# Fitting a minibinder to a Kribbella effector-binding domain

The target was an effector-binding domain-containing protein from the bacterium Kribbella.

Target sequence: MGIEQPQTRTAVVQPTAVRRATLAQAELVNWFAEAYGEVAAYLGLHGLTPKGHPFARYHVRADGRFDVEAGFPIAGRIAGDCSVQPSTLPGGELAVVWYMGPYDQVGKAYATLADWISSQGGEADGEAWEIYYEPPTGDPSHWRTEVVQPYHLVSGDG

Its site included a helix carrying Val29, Phe32, Ala33 and Tyr36, a neighboring surface formed by Pro54 and Phe72, and a strand running through Tyr132 into a loop with Pro135 and Pro136. The 94-residue binder met it with a beta sheet and a helix.

Starting binder: DRVKEFIRMDLPSEKVYELIRRIAERLGELESILRPIEEVWILQFGDPENGRVVIVVIKLRDGRIPGVLIATNENDEEIERLAREVKEVVEELR

Here is the predicted structure of the unmutated complex.
């Protein structure tokens, strides 16, 4: 199990095609399972291709429900329909860390990122997410996860 | 018209990692895996710069894997081929 040194990745604003919703916790599994297929179907029908990995953004509300957005990065703004809408991923700084180990211990990577962001004079923007680039092997100690947290630097002249 | 195919199954959730591994081996060109929540896996195959995209969605429910959704921006012949490959993987795991 290991956590690599966090790094920043600078991003430009990224147009996206998404589905979004406000959901109870019990609704999340079915919704996420459907959402990516719906967006992919939209892109296919309109001759569009994703520019990269699928993504999810979510925020847990005070009442326990989730504001969620799921989809794909794309080259430009889509027109959308009643189900799939144009959106963006924010530009700016993304804090990134690689974690190697069992998935149930990934919380240490989130804590490491939070400490690192604070040490940079920054604050997190919304929720982090996890990306897996390889199929899991049989040995969980070797599983690699990328944790990504958008953040911004706090202005010193505030 | 047909860009999505659902493949029913009934595997224990403990087999999810083996299912993922075998699907990835069978389809090739795995680009990324996203796990937006604990119960959902999104596998992306293909090369977006060449316009080919295949998405495989695995959903866990009540300790089981009830099915896999395949979506692609390819044609009906391709989705049928992908469905056959995934069905074969499922049979190997029964």

All structures and outcomes were computed rather than measured, with each effect judged by comparing predicted interfaces. Every candidate was built from, and compared with, the best design so far, called the working design.

## The sheet and the target's helix

The first candidate, Leu30→Val + Val57→Leu + Leu69→Trp, was predicted to fall far behind the starting design. The binder's Leu30 had rested on the target's Pro135, and its Val57 and Leu69 had lain by the target's Ala33. Larger side chains may have crowded that helix, but no reliable pose emerged to check this.

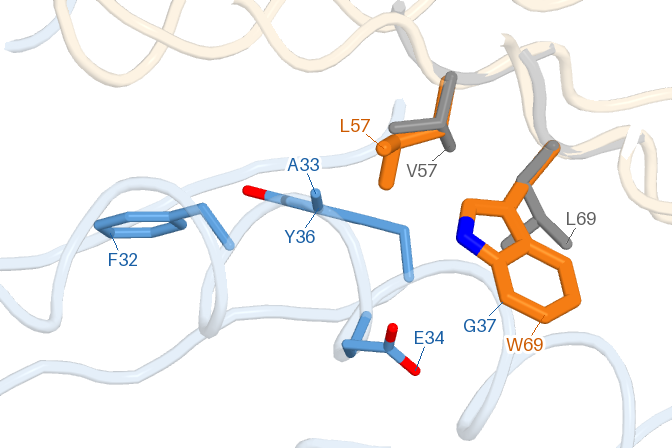
Val57→Leu and Leu69→Trp laid onto the earlier pose near the target's Ala33 and Gly37, with old side chains gray, new ones orange and target residues blue. Here and below, any dashes link polar atoms that lie close in one sampled model; the text goes by what most predictions agree on, which may be fewer bonds.

Versus the starting design, Ile42→Met + Gln44→Tyr was predicted to bind far better. Methionine kept contact with the target's Tyr36 and also reached Pro54. Tyrosine gave up glutamine's hydrogen bond to the target's Gly52 backbone but lay against both Pro54 and Phe72, nonpolar rings that plausibly suited an aromatic partner. This became the working design.

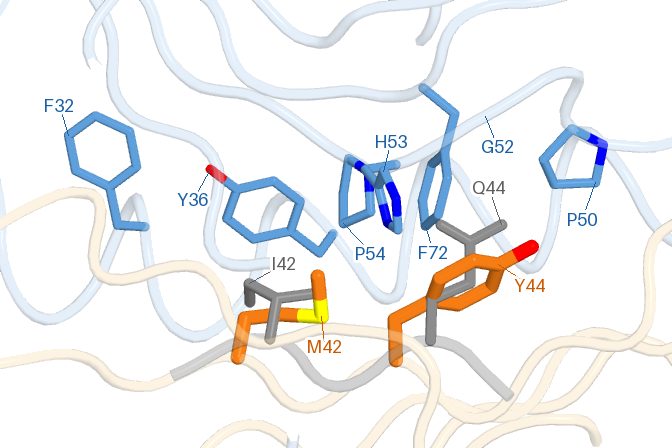
Gln44→Tyr and Ile42→Met with the target's Tyr36, Pro54 and Phe72.

With Met42→Val + Asp62→Gly + Arg84→Glu, the binder was expected to bind more tightly. Valine touched the target's Tyr36 but not Pro54, so methionine's extra reach seemed dispensable. Binder positions 62 and 84 made no lasting contact before or after, leaving the source of the gain unclear. All three substitutions were kept.

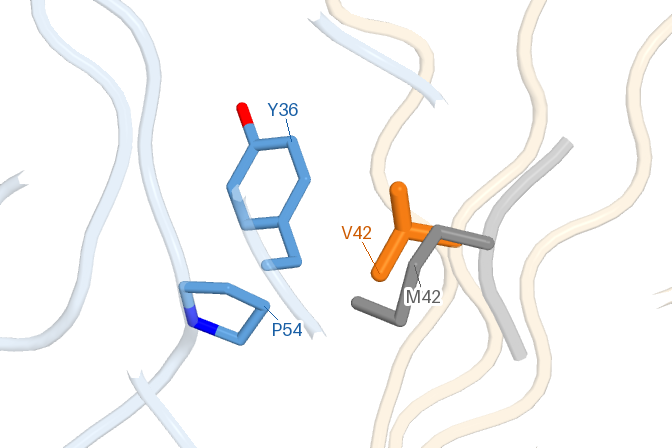
Met42→Val beside the target's Tyr36 and Pro54.

Leu34→Phe + Val40→Ala severely compromised predicted affinity. Phenylalanine retained leucine's contacts with the target's Tyr36, Pro54 and Phe55 and added Ala56 and Trp129. Alanine, however, only grazed the target's Val29, where valine had covered Val29, Phe32 and Ala33. Uncovering that hydrophobic patch may have outweighed the new contacts, or the ring itself may have fitted poorly.

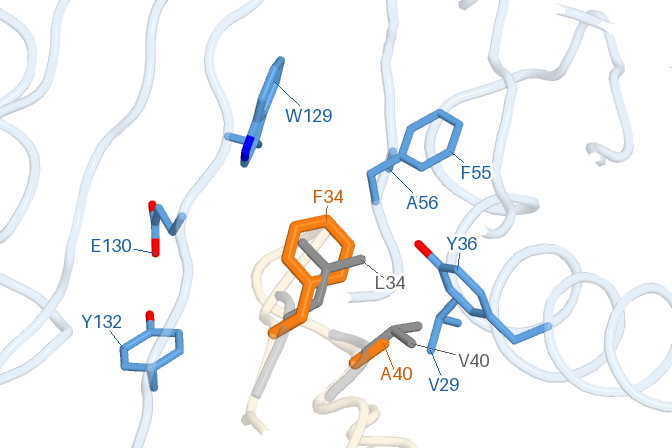
Leu34→Phe and Val40→Ala with the target's Val29, Tyr36, Phe55 and Trp129.

## The rim of the interface

When Arg21→Ser + Glu31→Ala + Gly51→Tyr was introduced, modelled binding weakened sharply. Serine lost arginine's contacts with the target's Pro136 and Thr137, and alanine lost glutamate's faint ones. Tyrosine met the target's Gly44, but in a different binding pose, suggesting that the original arrangement had little room for it.

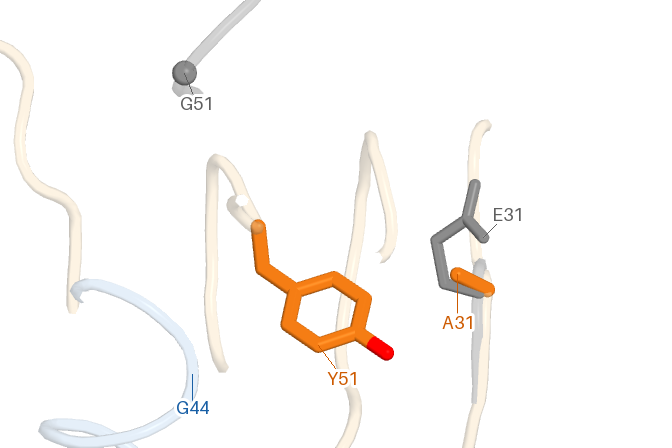
Gly51→Tyr and Glu31→Ala, with the old binder laid onto the new pose and the target's Gly44 drawn.

If Glu29→Gly + Pro66→Glu + Ile70→Val were made, the prediction said, binding would probably improve. None of these positions held steady contact with the target, before or after. Elsewhere, the binder's Arg21 gained a hydrogen bond to the target's Pro136 backbone, while its Lys59 and Arg61 made new contacts with the target's Asn30. The effect was presumably indirect, and all three were carried forward.

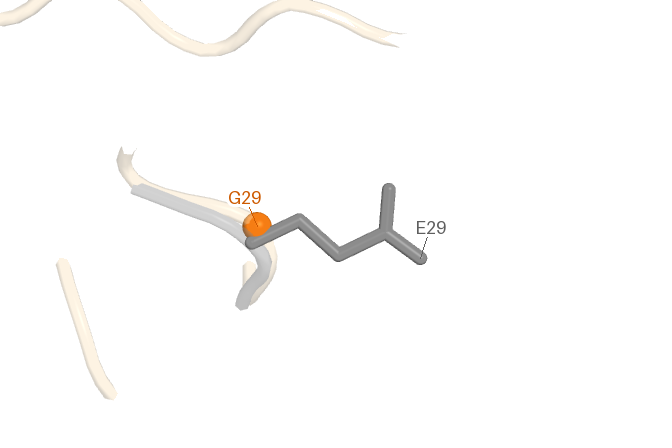
Glu29→Gly, with no target residue close enough to be drawn.

Lys4→Tyr + Ile20→Arg + Gly51→Leu came out far behind the working design in the prediction. Tyrosine could not replace lysine's salt bridge to the target's Glu38, and arginine put a charge where isoleucine had covered the target's Pro136. Binder position 51 again took on bulk. Without a dependable pose, any of these could have been responsible.

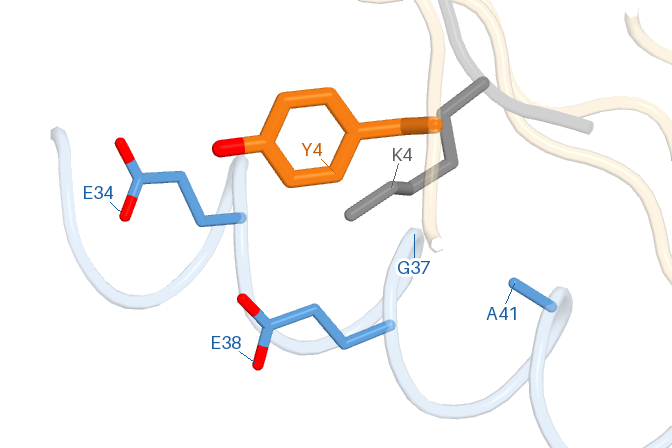
Lys4→Tyr near the target's Glu34, Glu38 and Ala41.

## The second and third strands

Versus the working design, Ser32→Gln + Leu34→Phe + Tyr44→Arg was predicted to bind worse. Glutamine traded serine's hydrogen bond with the target's His53 for one to the Gly52 backbone. Phenylalanine touched the target's Tyr132 instead of Phe55, and arginine kept Phe72 but left Pro54. The pose shifted, perhaps to accommodate the longer side chains.

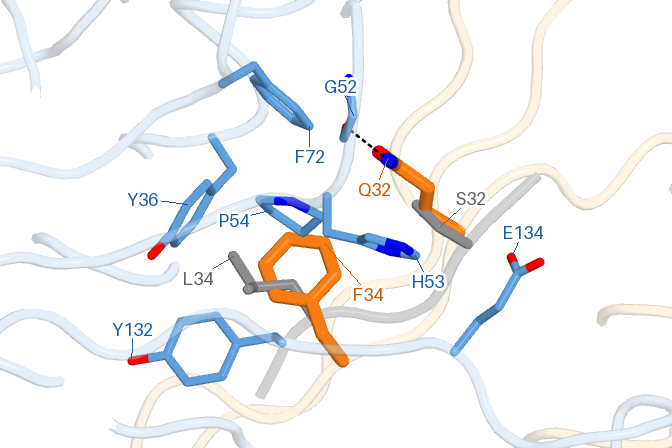
Leu34→Phe and Ser32→Gln, with the old binder laid onto the new pose, near the target's Tyr36, Pro54 and Tyr132.

With Pro36→Ile + Val42→Trp, the binder was expected to bind far less tightly. Both original residues had touched the target's Tyr36, and proline had also met Phe32. Replacing proline may have loosened the binder's loop, while tryptophan may have been too large, but no trustworthy pose was found.

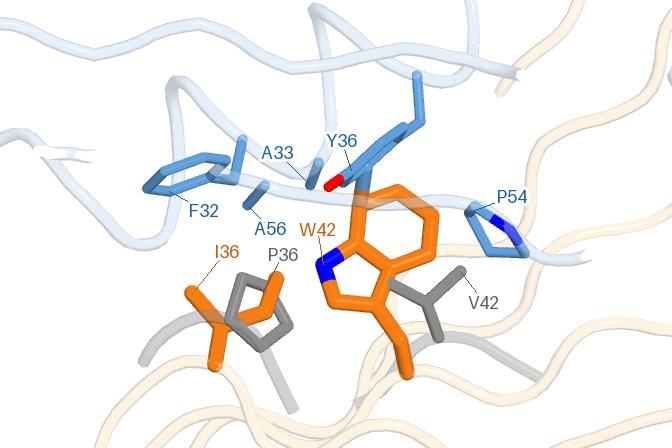
Pro36→Ile and Val42→Trp near the target's Phe32, Tyr36 and Pro54.

Glu31→Trp + Ser32→Asn + Tyr44→Lys greatly reduced computed affinity. Tryptophan merely brushed the target, and asparagine preserved the hydrogen bond to its His53. Lysine bonded to the target's Gly52 backbone and touched Pro54 but lost His53 and Phe72, suggesting that a flexible, charged chain was a poor substitute for the ring.

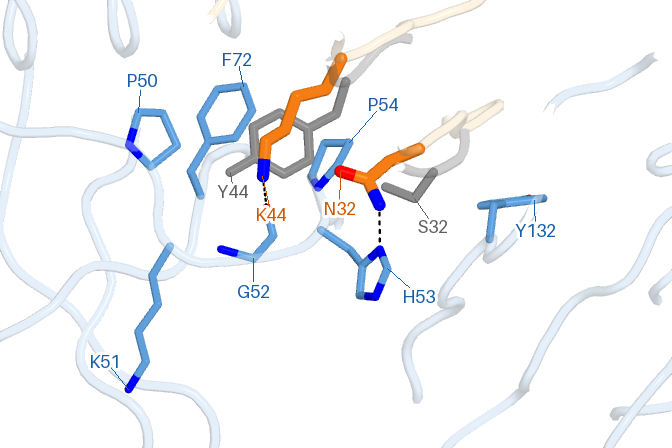
Tyr44→Lys and Ser32→Asn with the target's Gly52, His53, Pro54 and Phe72.

When Ile33→Gln + Glu39→Asp + Val57→Ala was introduced, predicted binding was much weaker. The shorter aspartate and alanine still touched the target's Val29 and Ala33, respectively. Glutamine gained a side-on partner in the target's Tyr103, forming a hydrogen bond, but isoleucine's backbone pairing with the target's Tyr132 disappeared. Isoleucine favors strand geometry and may have helped hold that pairing.

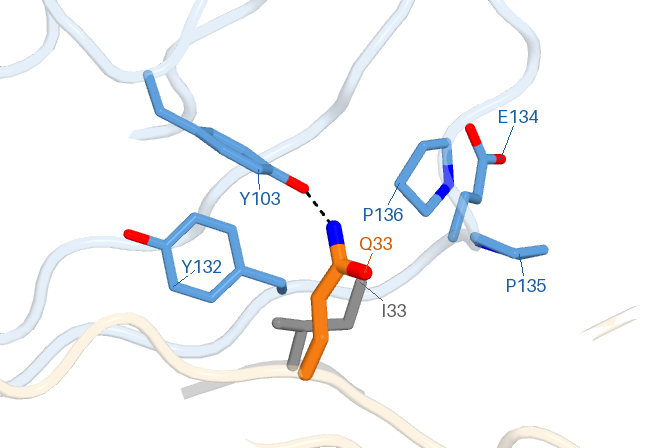
Ile33→Gln among the target's Tyr103, Tyr132 and Pro136.

If Glu25→Gly + Leu34→Phe + Val42→Phe were made, binding would probably suffer badly, according to the model. Both new rings touched the target's Tyr36 and Pro54, possibly competing for space. Binder position 25 made no steady contact, but glycine can destabilize a helix, and this helix lost contacts with the target's Pro135 and Pro136.

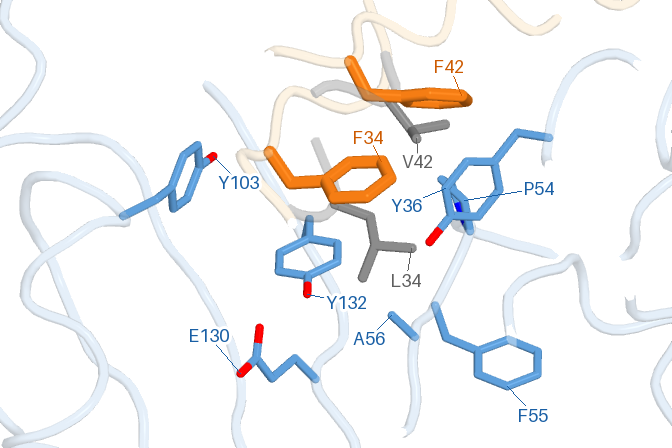
Leu34→Phe and Val42→Phe around the target's Tyr36, Pro54 and Tyr132.

## Around the target's Phe32 and Pro54

Glu31→Val + Pro36→Leu + Lys59→Gln was predicted to land far behind the working design. Valine stayed peripheral. Leucine kept the target's Phe32 but exchanged Tyr36 for Ala56 and Tyr58, and the binder's neighboring Ile37 lost the target's Val29, suggesting a rearranged loop. Glutamine also gave up lysine's hydrogen bond to the target's Asn30.

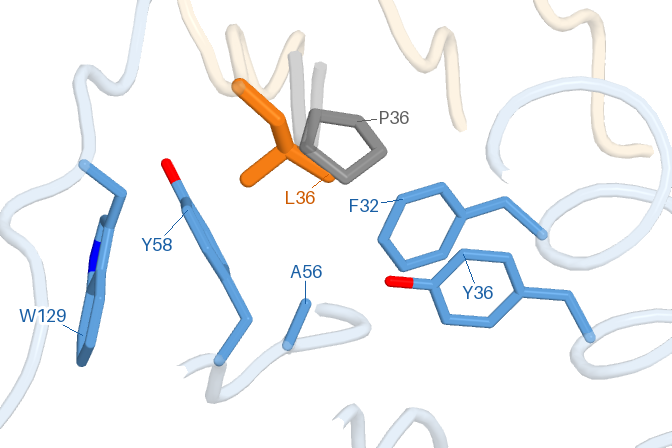
Pro36→Leu with the target's Phe32, Tyr36, Ala56 and Tyr58.

Versus the working design, Leu34→Gln + Tyr44→Thr + Leu60→Ala was computed to bind far worse. Glutamine kept the target's Pro54 but lost Tyr36 and Phe55, while threonine hardly reached Pro54. Alanine removed a marginal contact with the target's Val29. The polar replacements probably left too much hydrophobic surface uncovered.

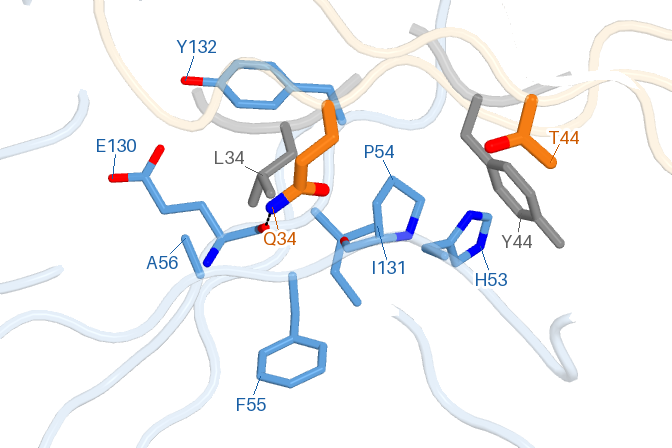
Leu34→Gln and Tyr44→Thr near the target's His53, Pro54 and Phe55.

With Ile20→Met + Tyr44→Arg, the binder was expected to bind less tightly. Methionine still rested on the target's Pro136, although neighboring helix contacts were lost. Arginine bonded to the target's Gly52 backbone but abandoned Pro54 and Phe72, another hint that a hydrogen bond here could not repay lost ring packing.

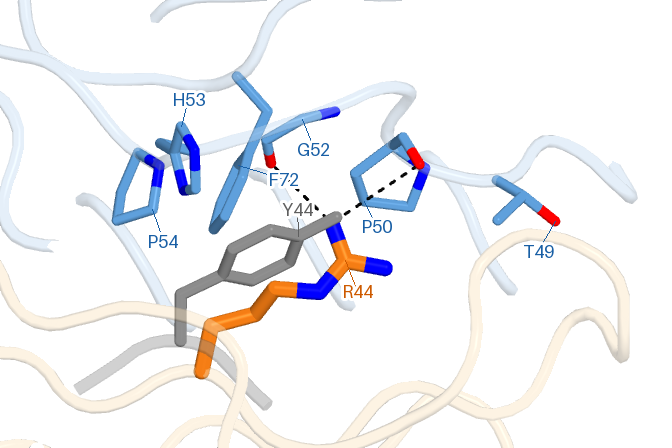
Tyr44→Arg with the target's Gly52, Pro54 and Phe72.

## The whole interface

The best design overall was the sixth candidate, predicted to bind far better than the start, with a confidently modelled interface. It carried Glu29→Gly + Ile42→Val + Gln44→Tyr + Asp62→Gly + Pro66→Glu + Ile70→Val + Arg84→Glu.

Final binder: DRVKEFIRMDLPSEKVYELIRRIAERLGGLESILRPIEEVWVLYFGDPENGRVVIVVIKLRGGRIEGVLVATNENDEEIERLAEEVKEVVEELR

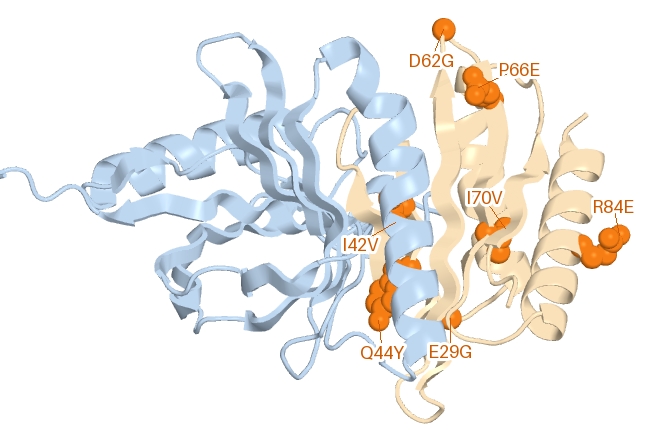
The final complex, with the target pale blue, the binder pale orange and side chains that differ from the start as orange spheres.

Because substitutions always came in groups, preferences at single positions remained inferences. The predictions favored a closely fitted hydrophobic center: tyrosine at binder position 44 against the target's Pro54 and Phe72, leucine at 34 and a modest nonpolar residue at 42 against the target's Tyr36, and the binder's Pro36, Val40 and Val57 along the target's helix.

Around that center, they favored keeping the binder's Ile33 paired with the target's Tyr132 and a nonpolar residue at binder position 20 on the target's Pro136. Long, basic side chains at binder positions 4, 21, 59 and 61 supplied polar links to the target's Glu38, Pro136 backbone and Asn30.

The predictions disfavored designs with aromatic rings at binder positions 34 or 42, polar residues at 33 or 34, or bulk at 51, as well as those that shrank Val40 or replaced Pro36 or Tyr44.